Student: The target is mitochondrial inner membrane protease subunit 2 from Pneumocystis, possibly one domain of it: MPRISFIGALVRQTGLFIAWLPVLVFVNDHFVSVGMVEGQSMQPTLNPHVNGLWNDWVLLWRWGLHRRDGTLAIERGQVVMVRSPVEPEAYLAKRVIAVEGDVVQTRSRASVRVKIPKGYIWIEGDEGFRSCDSNTYGAIPTALVEAEITHIIWPWWRIGRVKQGSGRHVRVCPGTVEDLSVSRFRS
The binder is a 68-residue minibinder, and the first baseline is this sequence: MKVHPPGPSKENYVRRVDAVRRHRKAVKNDDPSISPEDREYLKEFFEKNKEGYAKMDKRYEELKAELQ

Structure prediction before any mutation:
């Protein structure tokens, strides 16, 4: 009875697939996932085209991001996915410009200096004119950082690593400076 | 710029937001582990962003109730 054996095998294979769904959910929540980037605030790093005929798809690295001591495994210049403090159901792609202890001069007309509190980061879009970022809502808690954006995985001609910044920024005075060669004249 | 990942589980959302809520509570209660300078800035920061945090709290309570 080949049809009976085939149907039994099909039911078993479907059940085995469903049993793996919790593993996929766990991987998505804790290890790695993919996401589509929409908008222009990270131009030219992500979605470099003005009239966007496509959106970049990116690799979202989550593993090891939040260390057990409560610190974030993210350095200045890295691109991250964060939960928006203004629109909590939305996720934003921004670049980390400053970390705890740093002093940032804002882009606002007042040009206020802000010291980054412990457990906070300062994020900005690469395209400053179209970015609603820490210049708008202030430094954000590290708990809102969901992933690092490490690679562009689609479209095929853009596949590669996302370019990290140098970790130096003209408006940022690092609180603990060990490897910033430009800062030698300033410290 | 918005990112559209696969949606996280409701349990993961609640867990991550719970950490943010605990931190806000610690700042509000003048936790001595937080420096006085940082506490002053953070109280101003939370007041500036209170609407966004209120939306986050509302979504958190909705999802927590659904997980009962």
């Amino acid at each position: 009875m080949p049809r009976i054996s085939f149907i039994g095998a099909l039911v078993r294979q479907t059940g085995l697939f469903i049993a793996w769904l919790p593993v996929l959910v766990f991987v998505n929540d804790h290890f790695v996932s993919v996401g589509m980037v929409e908008g222009q605030s990270m131009q030219p790093t992500l979605n470099p085209h003005v009239n966007g005929l496509w959106n970049d798809w990116v690799l979202l690295w989550r593993w090891g991001l939040h260390r057990r001591d409560g610190t974030l495994a993210i350095e200045r210049g890295q691109v991250v996915m964060v939960r928006s403090p203004v629109e909590p159901e939305a996720y934003l792609a921004k670049r980390v410009i400053a970390v705890e202890g740093d002093v940032v001069q804002t882009r606002s007309r007042a040009s206020v200096r802000v010291k980054i509190p412990k457990g906070y980061i300062w994020i900005e879009g690469d395209e400053g004119f179209r970015s609603c970022d820490s210049n708008t809502y202030g430094a954000i808690p590290t708990a809102l950082v969901e992933a690092e954006i490490t690679h562009i995985i689609w479209p095929w001609w853009r596949i590669g690593r996302v370019k990290q910044g140098s970790g130096r920024h003209v408006r940022v005075c690092p609180g603990t400076v060990e490897d910033l060669s430009v800062s030698r004249f300033r410290s | 710029m918005k990112v559209h990942p696969p949606g996280p589980s409701k349990e993961n959302y609640v867990r991550r937001v719970d950490a943010v809520r605990r931190h806000r509570k610690a700042v509000k209660n003048d936790d001595p582990s937080i420096s006085p300078e940082d506490r002053e800035y953070l109280k101003e920061f939370f007041e500036k962003n209170k609407e966004g945090y209120a939306k986050m709290d509302k979504r958190y309570e909705e999802l927590k109730a659904e997980l009962q």

Tutor: Every structure and every binding effect discussed here comes from a model's calculations, not from an experiment.

Student: The first step pairs M1F with K55R. Met1, in the binder's leading loop, packs along the target from Val37 to Asn47 and on Ala93, with backbone hydrogen bonds to Ser41 and Ala93. Lys55, on helix 2, packs on the target's Pro88. Do these substitutions strengthen binding?

Tutor: No, predicted binding stays about the same, so the baseline is unchanged. Phe1 settles among the target's Val37, Leu60, Met81 and Tyr91 but loses both backbone bonds. Arg55 keeps Pro88 and adds a hydrogen bond to the backbone of Val86. Both swaps are like for like, greasy for greasy and positive for positive, which may be why little changes.

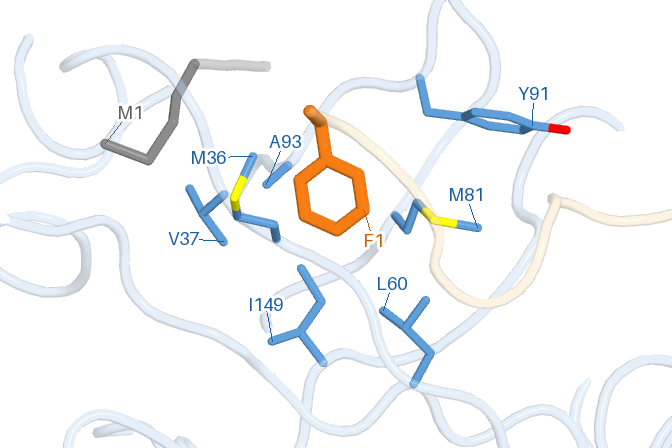
M1F, with the old side chain in gray, the new one in orange and the target's residues in blue, including Val37, Leu60, Met81 and Tyr91. Dashes in these pictures mark polar contacts in a single prediction; a bond that most other predictions lack is treated as absent in the text.

Student: Next is Y53W alone. Tyr53, on helix 2, only grazes the target's Pro85 and Pro141. Would tryptophan tighten or loosen the grip on the target?

Tutor: Neither, by the prediction; the baseline stays. Trp53 packs on the target's Pro85 and Leu144, a fuller contact than before. One aromatic ring replaces another, so the character of the spot probably changes little.

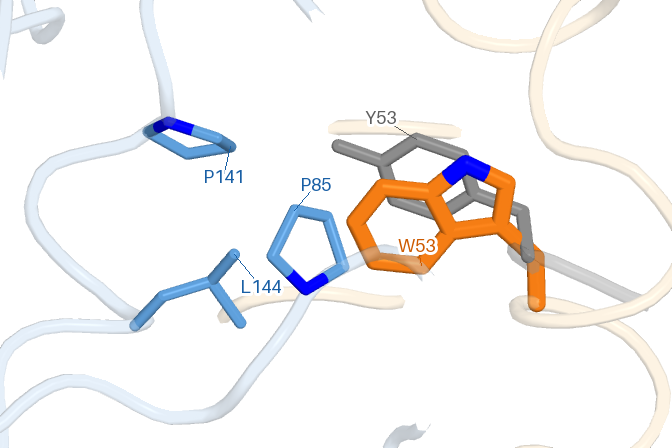
Y53W beside the target's Pro85, Pro141 and Leu144.

Student: Now R16L and V20I together, both on helix 1. Arg16 forms a salt bridge with the target's Glu146, and Val20 brushes Ala143 and Leu144. In which direction do they push binding?

Tutor: Downward, the model predicts, so neither is kept. It places neither new side chain with confidence, so there are no new contacts to read. Leucine has no charge to offer Glu146, a likely part of the loss, though the two substitutions can't be separated.

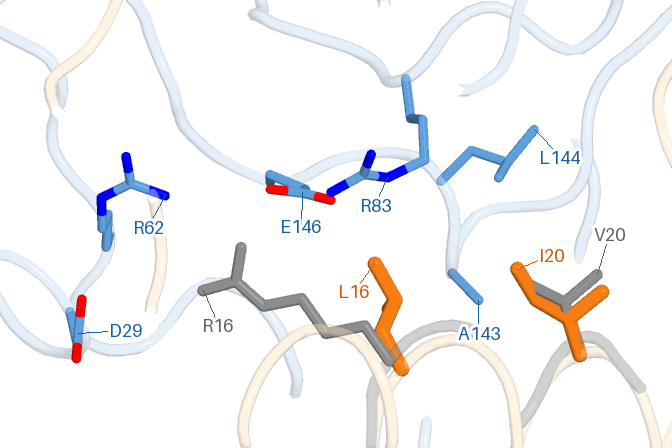
R16L and V20I near the target's Arg83, Ala143, Leu144 and Glu146.

Student: Back to the first residue with M1G, which removes the whole side chain that packs around the target's Val37, Met42 and Ala93. What would you expect if it were tested against the target?

Tutor: Expect roughly unchanged binding, on the computed evidence; the baseline stays. Gly1 keeps the backbone hydrogen bonds to the target's Ser41 and Ala93 and loses the packing. The methionine side chain seems to contribute little for all its contacts.

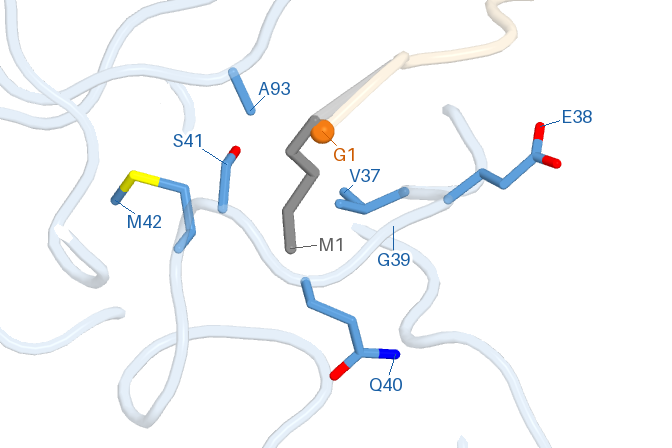
M1G near the target's Val37, Ser41, Met42 and Ala93.

Student: Then M1K, which puts a positive charge where Met1 packs and makes its two backbone bonds. Does it strengthen binding?

Tutor: No, predicted binding again stays about the same, and the baseline with it. Lys1 gives up the packing and the bonds to Ser41 and Ala93, and pairs backbone to backbone with the target's Glu38 instead. The position appears tolerant of quite different side chains.

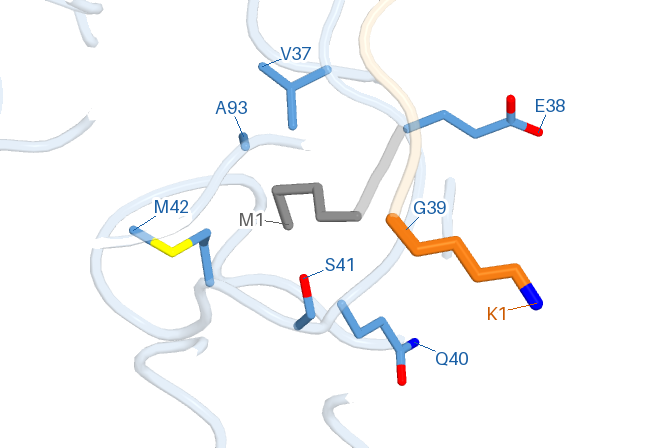
M1K near the target's Val37, Glu38, Ser41 and Ala93.

Student: The next step combines P6F and L63I. Pro6, in the loop after the binder's strand, packs on the target's Asn28 and Ser33. Leu63, late in helix 2, has no steady target contact. Would the pair tighten or loosen the grip?

Tutor: Tighten it, and by a large margin, according to the prediction. Both enter the baseline. Phe6 packs on the target's Val34, pairs with it backbone to backbone, and makes a backbone hydrogen bond to Asn28. Proline's ring limits backbone hydrogen bonding, so its removal may help. Ile63 still touches nothing on the target, though its share is untested.

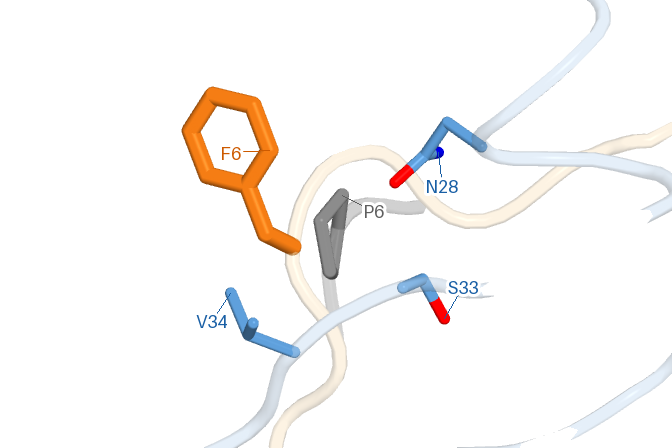
P6F beside the target's Asn28, Ser33 and Val34.

Student: On that new baseline come A19K, R22E and Y53F. Ala19 and Arg22 sit on helix 1, the first barely meeting the target's Ala143 and the second meeting nothing steadily. Tyr53 grazes Pro85, Pro141 and Leu144. In which direction do they push binding?

Tutor: Upward, in the model's estimate, and all three are carried forward. Yet the new side chains gain no firm target contact: Lys19 and Phe53 only graze it, and Glu22 has none. Nearby, the binder's Tyr41 gains a hydrogen bond to the backbone of the target's Ala139. The contacts don't show which substitution deserves credit.

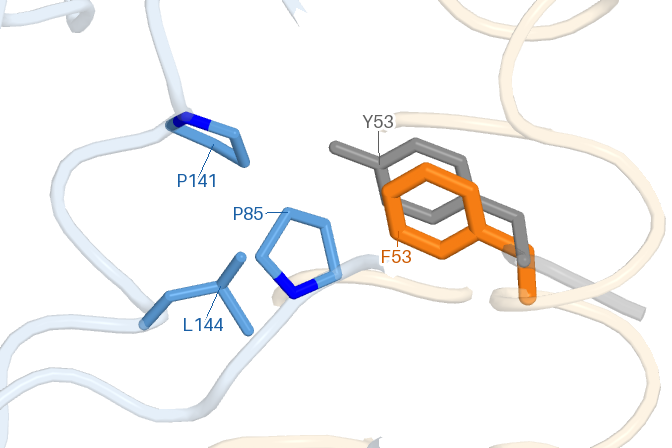
Y53F beside the target's Pro85, Pro141 and Leu144.

Student: Now M1W, K2M and G7N. Met1 has its broad packing and two backbone bonds; Lys2, on the strand, pairs with the backbone of the target's Glu38 and forms a salt bridge with Glu87; Gly7 makes a backbone hydrogen bond to Asn28. What would you expect against the target?

Tutor: Expect much weaker binding, if the prediction holds; the baseline stays. Trp1 shifts to the target's Leu92, Met2 keeps only its backbone pairing, and Asn7 loses its bond to Asn28. Losing Lys2's positive charge beside an acidic residue may hurt, but the three changes are entangled.

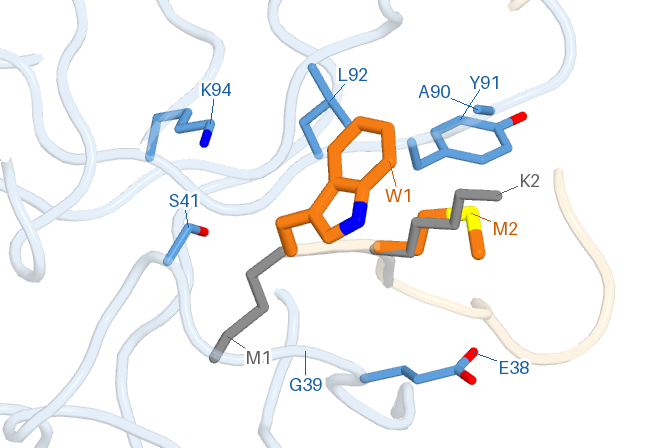
M1W and K2M near the target's Glu38, Ser41, Tyr91 and Leu92.

Student: Next, Y13G, E37W and M56F. Tyr13, on helix 1, packs on the target's Arg83. Glu37, at the start of helix 2, forms a salt bridge with Lys115. Met56, further along that helix, packs on Pro88 and Leu144. Does this set strengthen binding?

Tutor: No, predicted binding gets far weaker, and none is kept. Phe56 actually packs more widely, reaching the target's Arg83 and Pro85 as well. But Gly13 barely meets Arg83, and Trp37 has no steady contact. The lost ring and lost charge are plausible causes, without a way to weigh them.

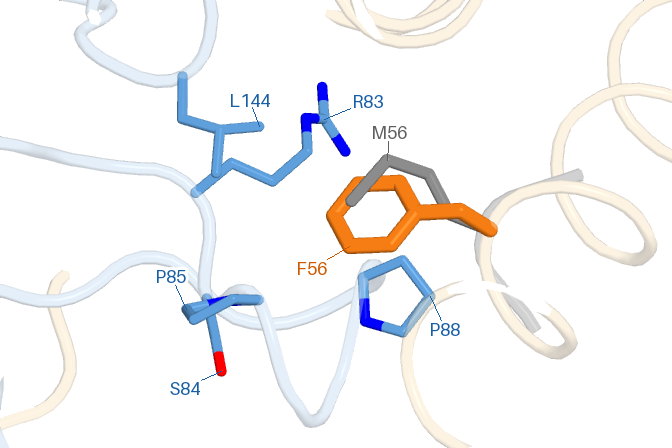
M56F near the target's Arg83, Pro85, Pro88 and Leu144.

Student: H23L comes alone. His23, toward the end of helix 1, packs on the target's Tyr120 and hydrogen-bonds to it. Would leucine tighten or loosen the grip?

Tutor: Loosen it, and greatly, the model suggests; His23 stays. Leu23 packs on the target's Pro141 instead and leaves Tyr120. Leucine's side chain can't hydrogen-bond, so the lost polar contact is the likely reason.

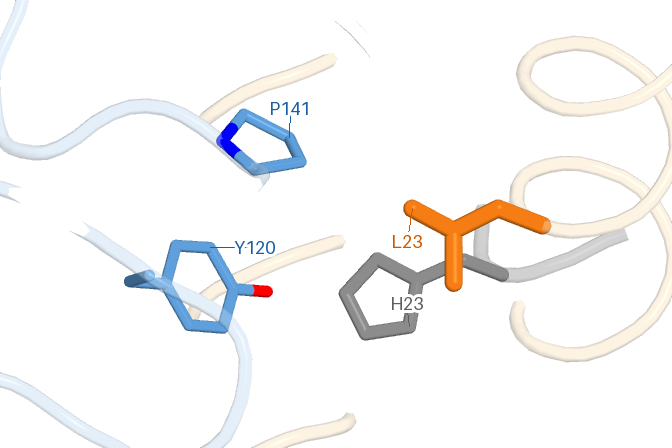
H23L beside the target's Tyr120 and Pro141.

Student: Now G7E, in the loop before helix 1, where Gly7 makes a backbone hydrogen bond to the target's Asn28. In which direction does it push binding?

Tutor: Upward, as modelled, and G7E joins the baseline. Glu7 keeps that same backbone bond, and its side chain shows no target contact. Elsewhere the binder's Arg16 gains a hydrogen bond to the backbone of the target's Val145. Nothing at residue 7 itself explains the gain.

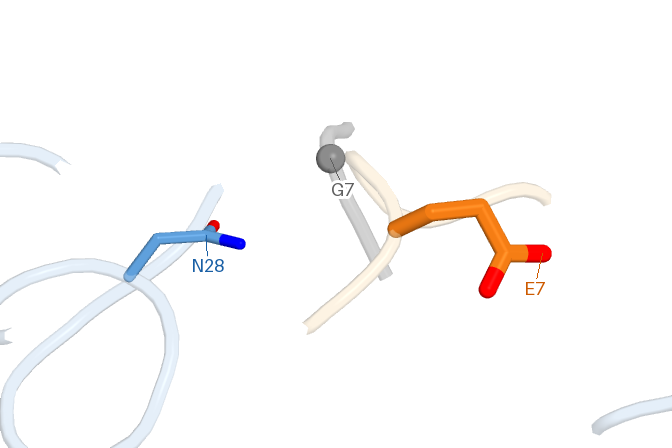
G7E beside the target's Asn28.

Student: The same position again, with E7P replacing the new glutamate and its backbone bond to Asn28. What would you expect?

Tutor: Expect weaker binding, going by the prediction, so Glu7 stays. Pro7 keeps the backbone bond and even packs on the target's Asn28. Its neighbors suffer, though: Phe6 and Ser9 lose backbone hydrogen bonds to the target's Asn28 and Asp29. Proline's rigid ring may disturb the loop around it.

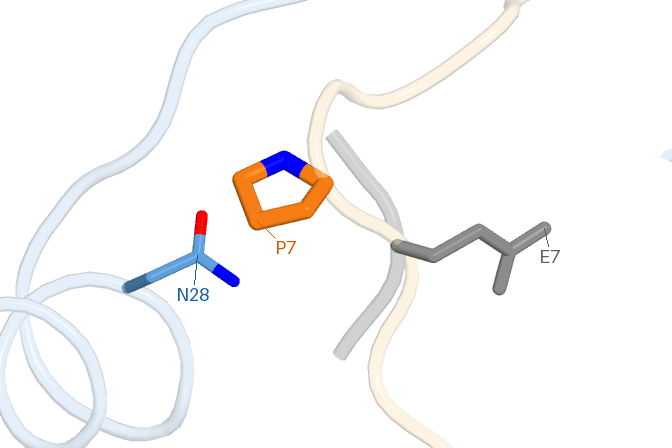
E7P beside the target's Asn28.

Student: Next is a trio, K2M, K48R and F53R. Lys2 now has just its backbone pairing with the target's Glu38. Lys48, midway along helix 2, hydrogen-bonds to the backbone of Thr136, and Phe53 packs on Pro85. Does the trio strengthen binding?

Tutor: No, binding is predicted to be far weaker, and the baseline stands. Met2 keeps its backbone pairing, Arg48 swaps its hydrogen bond for packing on the target's Tyr137, and Arg53 hardly meets Pro85. A charged side chain probably suits that proline less than an aromatic ring, but the blame can't be divided.

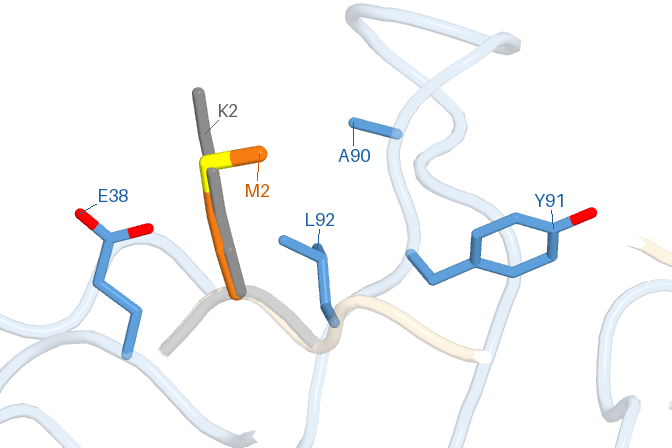
K2M near the target's Glu38, Tyr91 and Leu92.

Student: Another trio is H4N, R16T and H23L. His4, on the strand, pairs with the backbone of the target's Met36, packs on it and hydrogen-bonds to Glu38. Arg16 now bonds to His66, Glu146 and the backbones of Ala143 and Val145. His23 holds Tyr120. Would they tighten or loosen the grip?

Tutor: Loosen it badly, on the model's reckoning; all three are dropped. Asn4 keeps its hydrogen bonds but not its packing, Thr16 only brushes the target, and Leu23 moves to Pro141 as before. H23L was already costly alone, and the shorter, uncharged Thr16 may add to the loss.

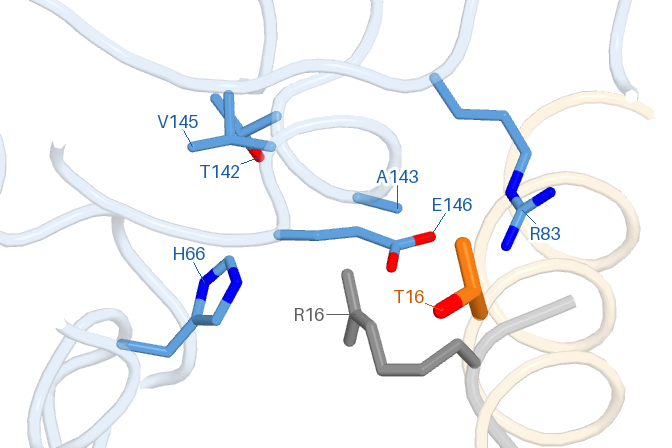
R16T near the target's His66, Ala143, Val145 and Glu146.

Student: Then three on helix 1: N12Y, R16V and V20L. Asn12 packs on the target's Asp29, Arg16 has its network around Glu146, and Val20 packs on Ala143 and Leu144. In which direction do they push binding?

Tutor: Downward, by the computed result, so the baseline holds. Tyr12 gains packing on the target's Glu146 and a hydrogen bond to Arg62, and Leu20 adds Pro141. Val16, however, barely meets Ala143 and Glu146. Those gains apparently don't make up for the missing arginine charge, though the substitutions came together.

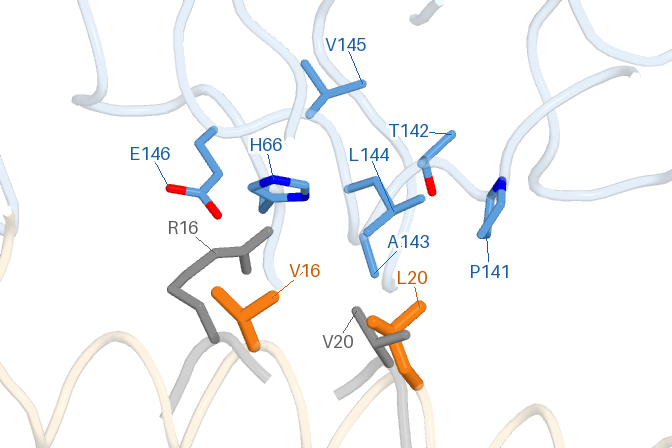
R16V and V20L near the target's His66, Pro141, Leu144 and Glu146.

Student: Y41W is a single substitution on helix 2. Tyr41 packs on the target's Val114, Pro117 and Ala139 and hydrogen-bonds to the backbone of Ala139. What would you expect?

Tutor: Expect weaker binding, in the model's view; Tyr41 stays. Trp41 keeps the packing and adds Tyr120, but the hydrogen bond to Ala139 is gone. That loss, or the extra bulk, could be responsible.

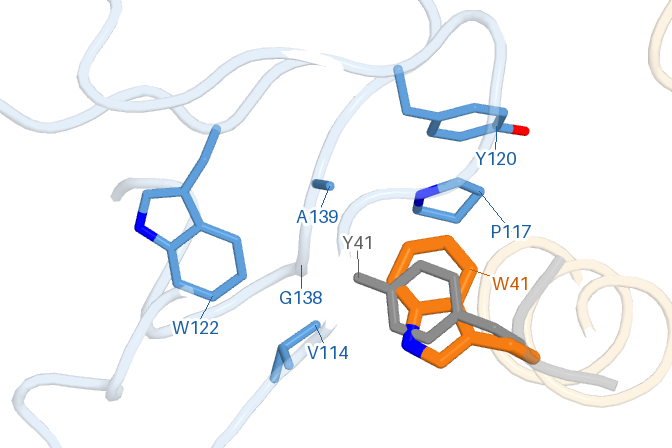
Y41W near the target's Val114, Pro117, Tyr120 and Ala139.

Student: N49I is also alone. Asn49, on helix 2, hydrogen-bonds to the backbone of the target's Tyr137. Does isoleucine strengthen binding?

Tutor: No, binding gets weaker in the prediction, and Asn49 is retained. Ile49 packs on the target's Pro85 but can't replace the hydrogen bond with its side chain. Lys48 also loses its bond to Thr136. Greasy contact seems a poor trade for polar contact here.

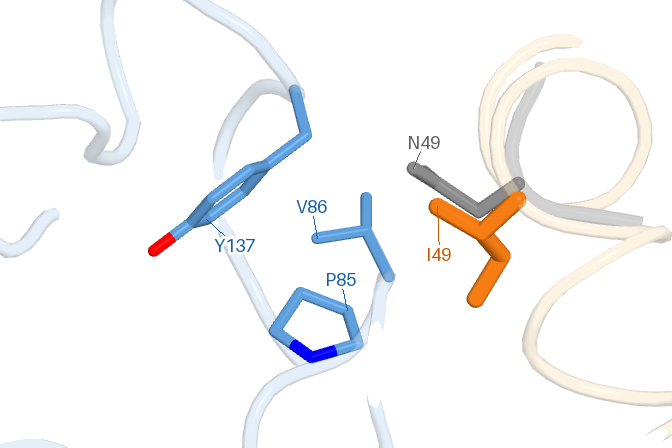
N49I near the target's Pro85, Val86 and Tyr137.

Student: Now M1F, H4R and K48Y. Met1 still has its broad packing and backbone bonds, His4 its contacts with Met36 and Glu38, and Lys48 its bond to the backbone of Thr136. Would they tighten or loosen the grip?

Tutor: Loosen it, by a wide margin as predicted, so none is adopted. Phe1 keeps only part of its packing and the pairing with the target's Ala93. Arg4 gains a salt bridge with Glu38 but loses its packing on Met36, and Tyr48 trades its hydrogen bond for packing on Tyr137. The lost polar contact at 48 may matter, but the contacts don't settle which change does the damage.

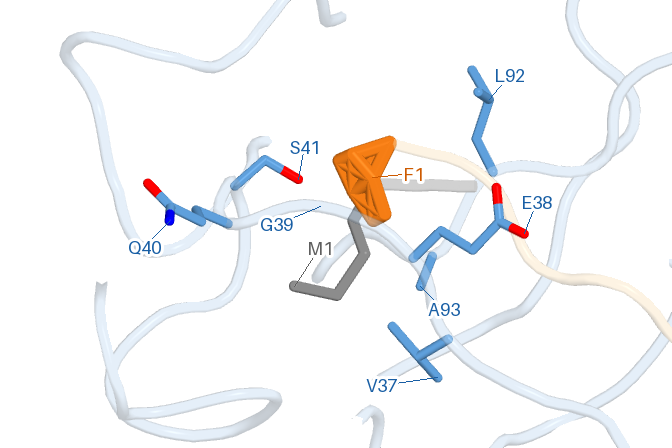
M1F near the target's Val37, Glu38, Ser41 and Ala93.

Student: Which design comes out on top?

Tutor: The one carrying P6F, L63I, A19K, R22E, Y53F and G7E, predicted to bind far better than the start: MKVHPFEPSKENYVRRVDKVREHRKAVKNDDPSISPEDREYLKEFFEKNKEGFAKMDKRYEEIKAELQ

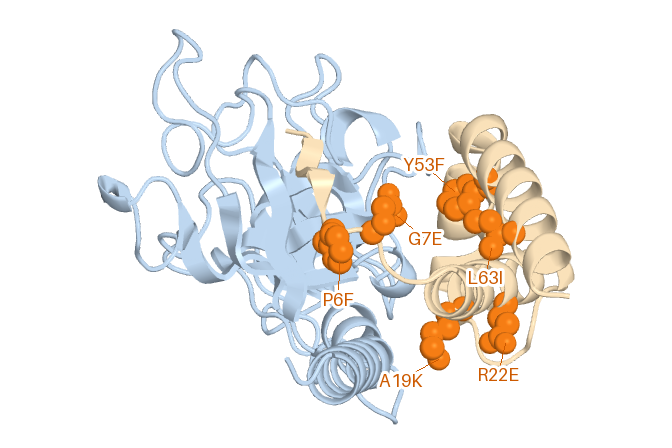
The whole final complex, with the target in pale blue, the binder in pale orange and the side chains that differ from the start as orange spheres.

Student: So what does this target want from a binder?

Tutor: The predictions favor a strand at residues 1 to 5 that pairs with the target's backbone around Met36, Glu38, Tyr91 and Ala93. Residue 1 itself is forgiving: glycine and lysine alone, and phenylalanine alongside K55R, all leave binding about level. At residue 6, phenylalanine against Val34 looks favorable, though it arrived with L63I. At residue 7, glutamate beats both glycine and proline, for reasons the contacts don't reveal.

On helix 1, the predictions favor a long, positive arginine at 16, facing the target's Glu146. Leucine, threonine and valine all appear in weaker designs, though always in company. Histidine at 23, meeting Tyr120, has firmer support, because leucine alone is costly.

On helix 2, they favor tyrosine at 41 and asparagine at 49, each hydrogen-bonding to the target's backbone and each backed by a single substitution. Lysine at 48 looks similar, but its replacements were only tried in groups. Residue 53 seems to want an aromatic ring near Pro85.

What to avoid, then, is giving up a polar or charged partner for greasy surface: several weaker designs gained packing and still lost ground. Whether any of these designs truly binds remains unknown.